# Editing a minibinder against an alpha-kinase domain protein from Melampsora larici-populina

The target, an alpha-type protein kinase domain-containing protein (possibly just one domain of it): MQCYKAELLINNQVHRVVAKQTFSLHCPLGHYQGQAQTYVHVEGVIEKFKSNVLSNEKFNQLEKDLVKTLGIVKTCVVQIVGTEESHMDLKNDSSNLWIFEEELVGDYVKYVGNNNFTIETQKKDDPLHEMLHAMSHYDLNENQGRSFVCDLQGVGTTLTDPAVIDLDKSFGRGNLNYDGLKLFISQHKCNLWCKKLGLTSAKKWQSELKK

The starting 94-residue minibinder: RITALTAGSGRRVAVAVVPGLRGEGSEATPEEEERVRAAVREVLEEDPDADHILIVLFRPSDVDPARFRRKGLALLAILQRLDPRIDFSIIIID

The site centers on the target's beta strands. Binder strand 3 pairs with one of them, with I90, I92 and D94 making backbone hydrogen bonds to target L9, E7 and K5. Binder I91 and I93 lie on a hydrophobic surface that includes target Y4, A6, V17, A19, W98 and F100. Nearby, binder helix 2 covers target L9, and binder strand 1 reaches target I80.

All structures and binding effects here are computed, not measured. Each mutant is compared with the template, meaning the best design so far.

## 1. R22→Q and I90→P

This mutant ranks far lower and is dropped. Binder R22 is a loop residue with no lasting target contact, while I90 both packs against target L9 and hydrogen-bonds to its backbone. The mutant's placement is too uncertain to read contacts from. Proline lacks a backbone NH and fits poorly in a paired strand, so I90→P is the likelier cause, though the edits aren't separated.

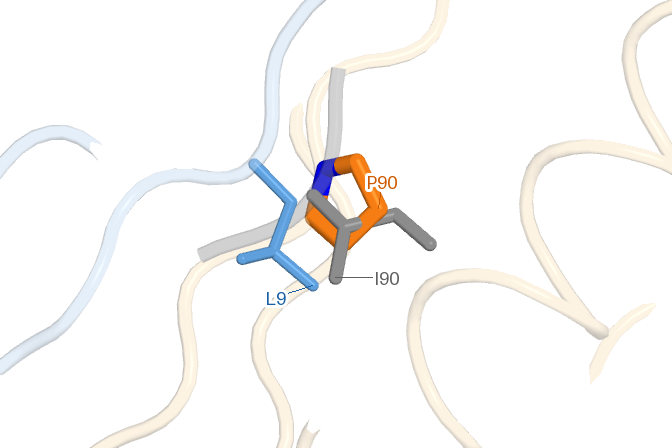
Binder I90→P beside target L9, with the old side chain in gray, the new one in orange and target residues in blue. These views use one predicted model apiece and draw its polar contacts as dashes; only those that persist from model to model count as bonds in the text.

## 2. I90→Y

The mutant is predicted to bind much worse, so the template stays. Again there is no reliable model of the complex. Tyrosine can make the same backbone bonds as isoleucine, which points to the side chain: the spot against target L9 probably needs a compact, strand-favoring hydrophobe.

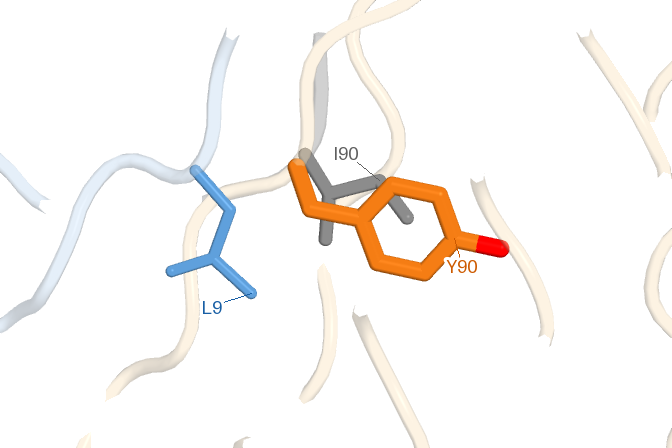
Binder I90→Y next to target L9.

## 3. T6→Y and F58→Y

Together these are predicted to be harmless, but without a gain they aren't kept. In the binder's N-terminal loop, Y6 rests on target C76, which threonine only grazes. On strand 2, Y58 trades phenylalanine's contact with target W98 for D89, L90 and K91, a more polar patch that may suit its hydroxyl. Gains and losses could be cancelling.

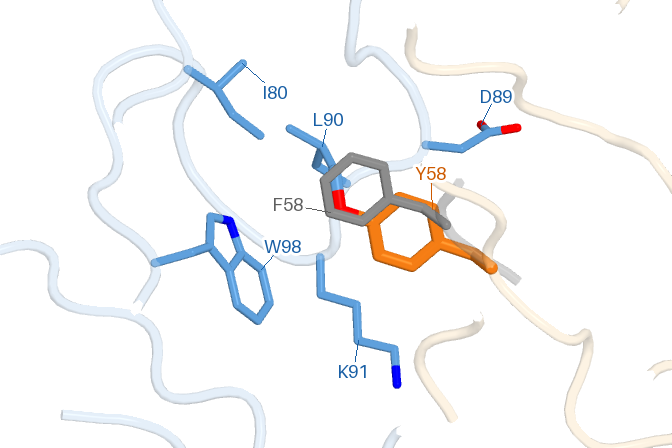
Binder F58→Y among target D89, L90, K91 and W98.

## 4. I93→V

The ranking hardly moves, and I93 stays. Valine, one carbon shorter, still reaches target Y4, A19, W98 and F100. The binder shifts, however: its I91 leaves target A6 and V17, while its R1 gains a backbone bond to target V81 and its L76 meets target I10. Either branched hydrophobe seems to serve here.

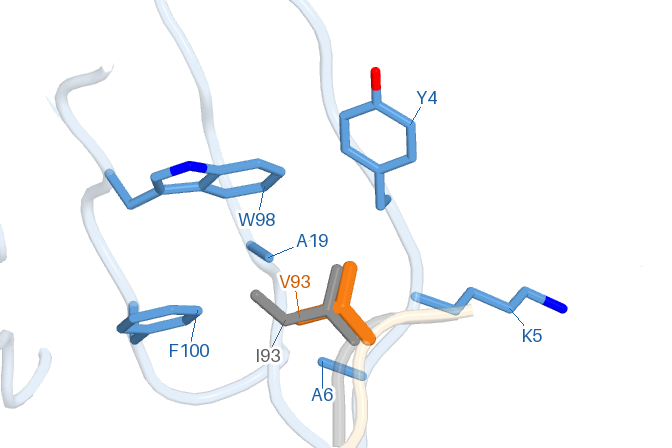
Binder I93→V with target Y4, A19, W98 and F100.

## 5. R69→K

Predicted binding is essentially unchanged, so the template keeps arginine. From binder helix 2, both residues form a salt bridge with target E7 and lean on target V14. A positive charge on a long, flexible stem appears to be enough.

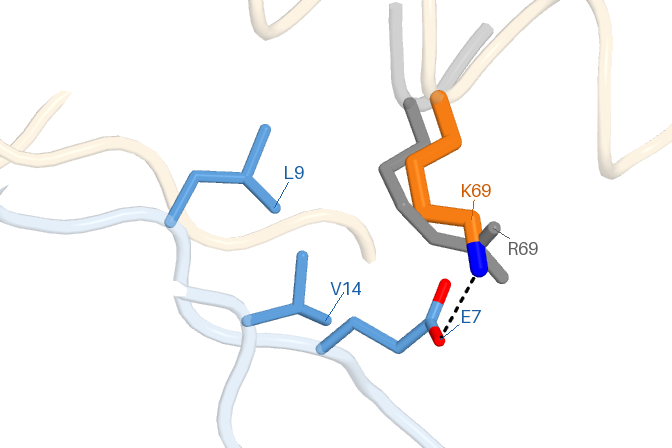
Binder R69→K near target E7 and V14.

## 6. I2→M and V15→A

This mutant ranks higher and becomes the template. Binder M2 only brushes target Q79, where isoleucine has no regular partner. The clearer change is on strand 1: V15 scarcely reaches target V78, whereas A15 packs against it and forms a backbone hydrogen bond with target V81. A smaller side chain plausibly lets the backbones approach, although M2 may contribute too.

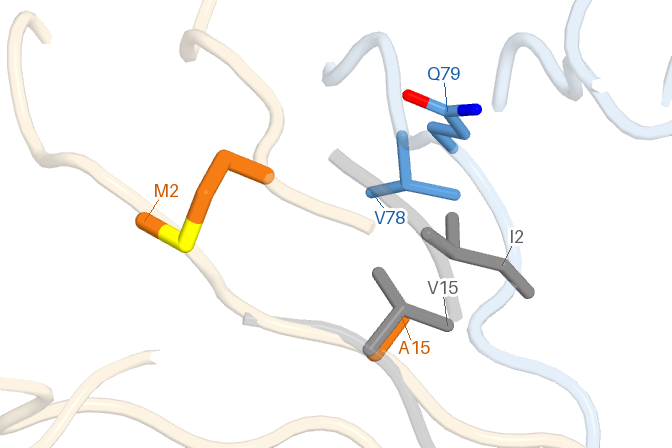
Binder I2→M and V15→A near target V78 and Q79, with the old binder superimposed on the new pose.

## 7. V17→N

The edit is predicted to be helpful and is carried forward. On binder strand 1, valine packs against target I80, while asparagine makes only glancing contact with I80, V81 and S86. A polar amide may suit this loop-lined edge of the site, but the contacts don't explain the gain.

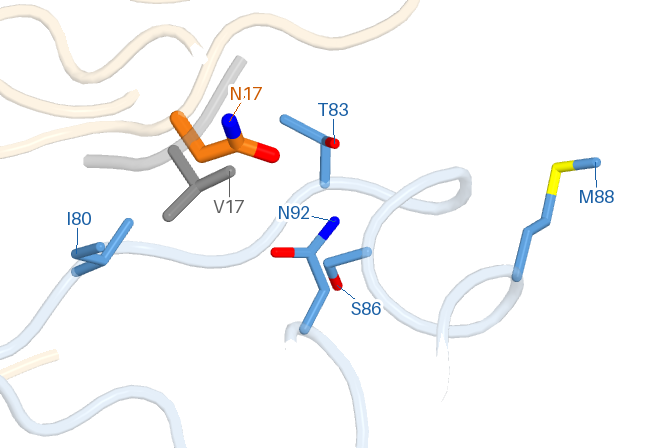
Binder V17→N near target I80, T83 and S86.

## 8. M2→Q and A15→M

The pair is predicted to bind worse and is discarded. Binder Q2 gives up the faint contact with target Q79. M15 spreads over target V78, I80 and F100, but the backbone bond to V81 disappears. Extra hydrophobic contact may not make up for holding the backbones apart, though Q2 could share the blame.

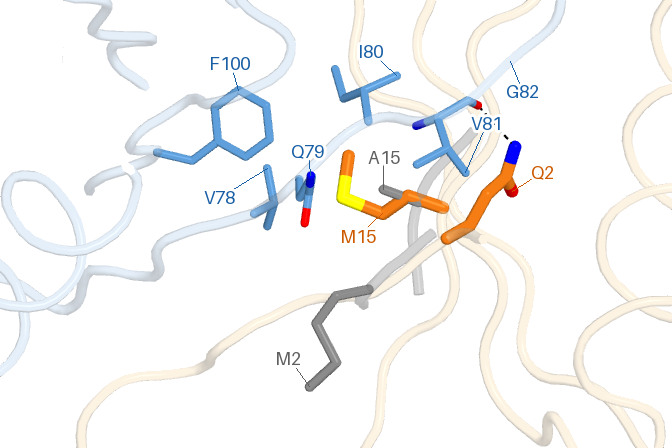
Binder A15→M and M2→Q with target V78, Q79, I80, V81 and F100.

## 9. I91→V

This one ranks level with the template, which keeps I91. Isoleucine touches target A6, L8, V17 and F100, and valine retains only F100, while binder F58 picks up target M88. The lost packing costs surprisingly little, perhaps because valine preserves the strand's shape and the F100 contact.

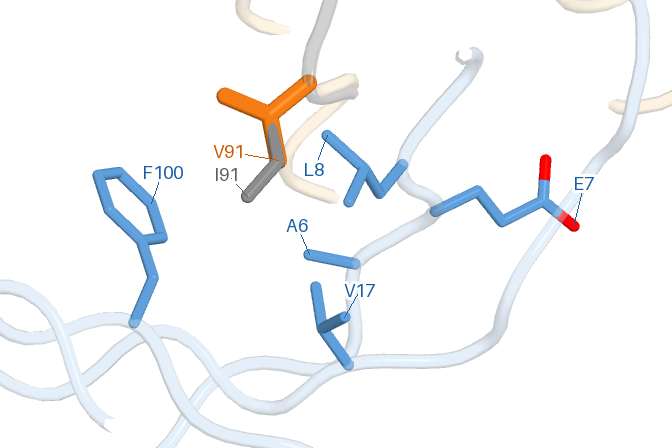
Binder I91→V against target A6, L8, V17 and F100.

## 10. L5→M and G8→Y

These loop edits are predicted to be harmless overall, and neither is adopted. Binder L5 has a backbone bond to target V77, whereas M5 lies against target F100 and E102 instead. Y8 settles on target C76, where glycine only skims V40 and E43. The loop seems able to swap one set of contacts for another without benefit.

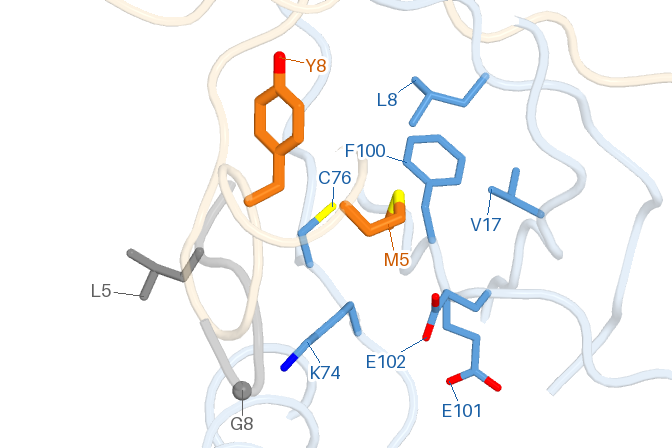
Binder L5→M and G8→Y near target C76, F100 and E102, with the old binder overlaid on the new pose.

## 11. A15→E and E46→R

The mutant ranks lower, leaving the template as it is. Both edits remove a link to target V81. Binder E15 touches target I80 but lacks alanine's backbone bond, and R46 on helix 1 loses the packing that glutamate provides. A carboxylate is also a poor match for a hydrophobic surface, but either edit could be responsible.

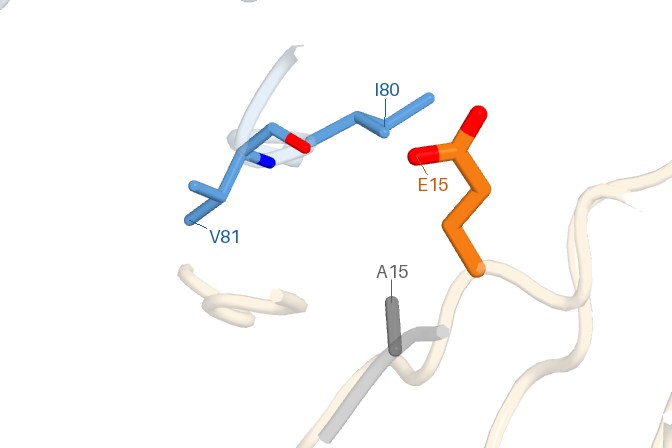
Binder A15→E beside target I80 and V81, with the old binder placed on the new pose.

## 12. A15→W and V56→I

This combination is predicted to be harmful and isn't kept. Binder W15 covers target V78, Q79 and I80, and I56 on strand 2 adds target F100 to its I80 contact. Despite the added packing, the backbone bond to target V81 is again missing. Crowding is a reasonable guess, from one larger side chain or both.

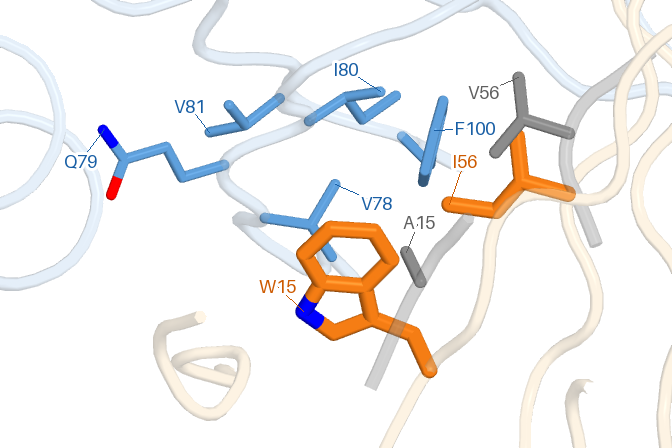
Binder A15→W and V56→I around target V78, Q79, I80, V81 and F100.

## 13. G8→K and L73→V

The two edits leave the ranking about where it is, and the template stands. Binder K8 finds no stable partner. On helix 2, the shorter V73 nearly lets go of target L9, while binder N17 gains contact with target S86. Other binder residues around L9 may make L73's share dispensable.

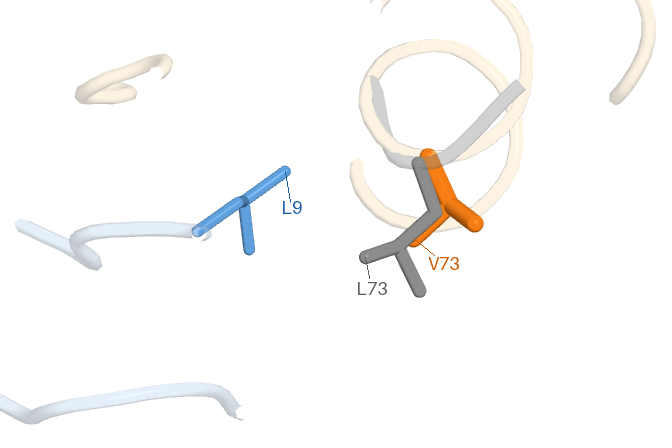
Binder L73→V next to target L9.

## 14. V56→Y

Predicted binding is far worse, so V56 stays. Valine sits on target I80, and tyrosine extends to V78 and F100 as well. Meanwhile, binder F58 and I93 both lose target W98, and I93 also loses target A19. The ring probably acts as a wedge, gaining local contact while prying away neighboring parts of the interface.

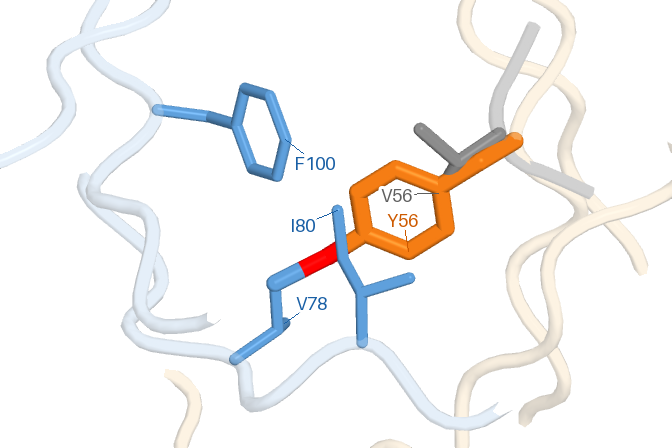
Binder V56→Y against target V78, I80 and F100.

## 15. A15→V and F58→I

This mutant ranks lower and is set aside. Back at binder position 15, valine packs on target V78 without the backbone bond to V81. I58 touches target L90 in place of W98, and binder I91 loses target L8. New contacts from binder R1 and N17 don't compensate. Since Y58 also leaves W98 in a mutant that ranks level, position 15 is a plausible culprit, though isoleucine may simply fit worse than a ring.

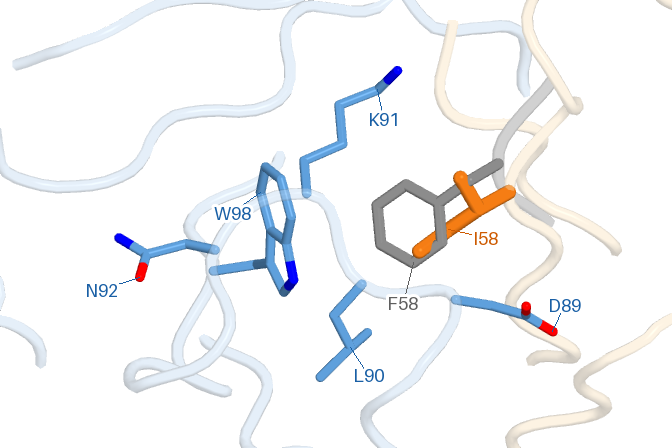
Binder F58→I among target D89, L90 and W98.

## 16. R1→S and R12→P

The mutant is predicted to bind better and takes over as the template. Binder S1 rests on target H15, whereas arginine only brushes Q79 and V81. P12 packs against target L29 and Q79, where R12 has no consistent contact. Along the same binder loop, M2 meets target E102, L5 meets C76, and V13 gains a backbone bond to V77. Proline may stiffen the loop in a useful shape, but the credit belongs to the pair.

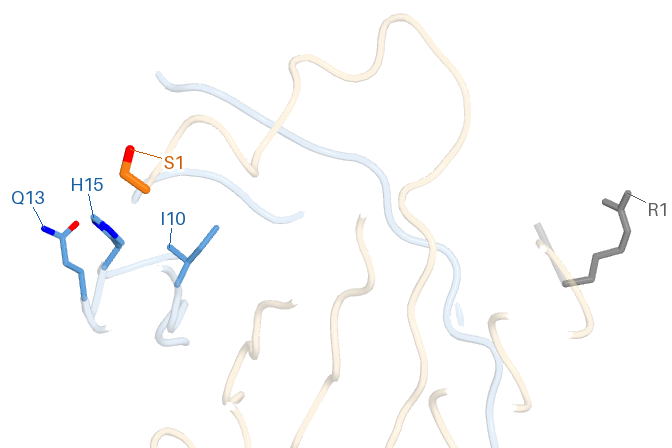
Binder R1→S near target I10, Q13 and H15, with the old binder superimposed on the new pose.

## 17. V13→L

The edit is predicted to be harmless but no improvement, so V13 remains. Leucine keeps the backbone bond to target V77 and the packing on V78, while losing C76. Elsewhere, binder L76 gains target I10. The backbone bond may matter more here than the exact hydrophobe.

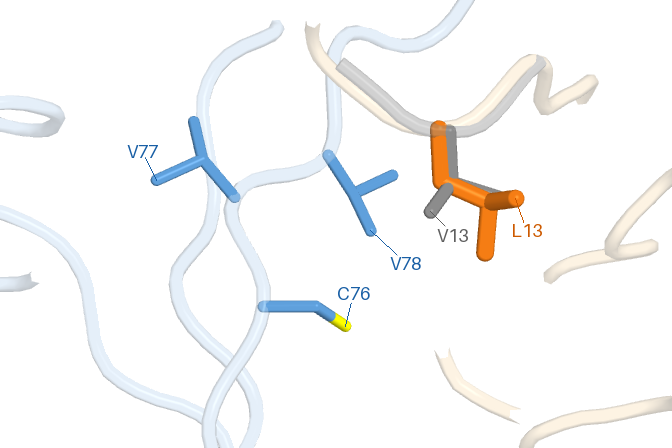
Binder V13→L beside target C76, V77 and V78.

## What this target wants

The best design overall is mutant 16: SMTALTAGSGRPVAAANVPGLRGEGSEATPEEEERVRAAVREVLEEDPDADHILIVLFRPSDVDPARFRRKGLALLAILQRLDPRIDFSIIIID

It carries R1→S, I2→M, R12→P, V15→A and V17→N, ranks far higher than the start, and has a confidently modelled interface.

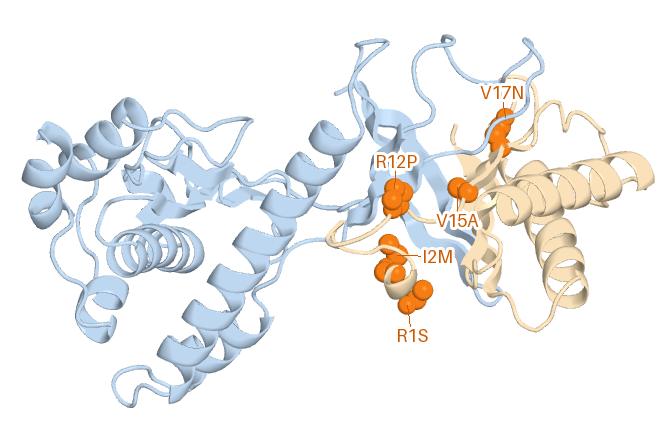
The final complex, with the target in pale blue, the binder in pale orange and the side chains that differ from the start as orange spheres.

The predictions favor keeping binder strand 3 paired with target K5, E7 and L9. Keep isoleucine at binder 90, avoiding tyrosine and probably proline. Binder 91 and 93, on the hydrophobic surface around target F100, each accept isoleucine or valine. At binder 69, either arginine or lysine supplies the salt bridge to target E7.

They also favor a close backbone approach to target V77 and V81, through binder 13 and 15. Valine or leucine works at 13, while 15 appears to want alanine: every larger residue tried lacks the V81 bond and belongs to a lower-ranking design, though always alongside a second edit. Asparagine is preferred over valine at binder 17, and S1 with P12 over the two arginines.

On binder strand 2, the predictions support a compact valine at 56 against target I80, and an aromatic ring is the safer choice at 58. Avoid adding bulk at 15 or 56 just to touch more of the target, because in these models the extra packing comes with the loss of other contacts.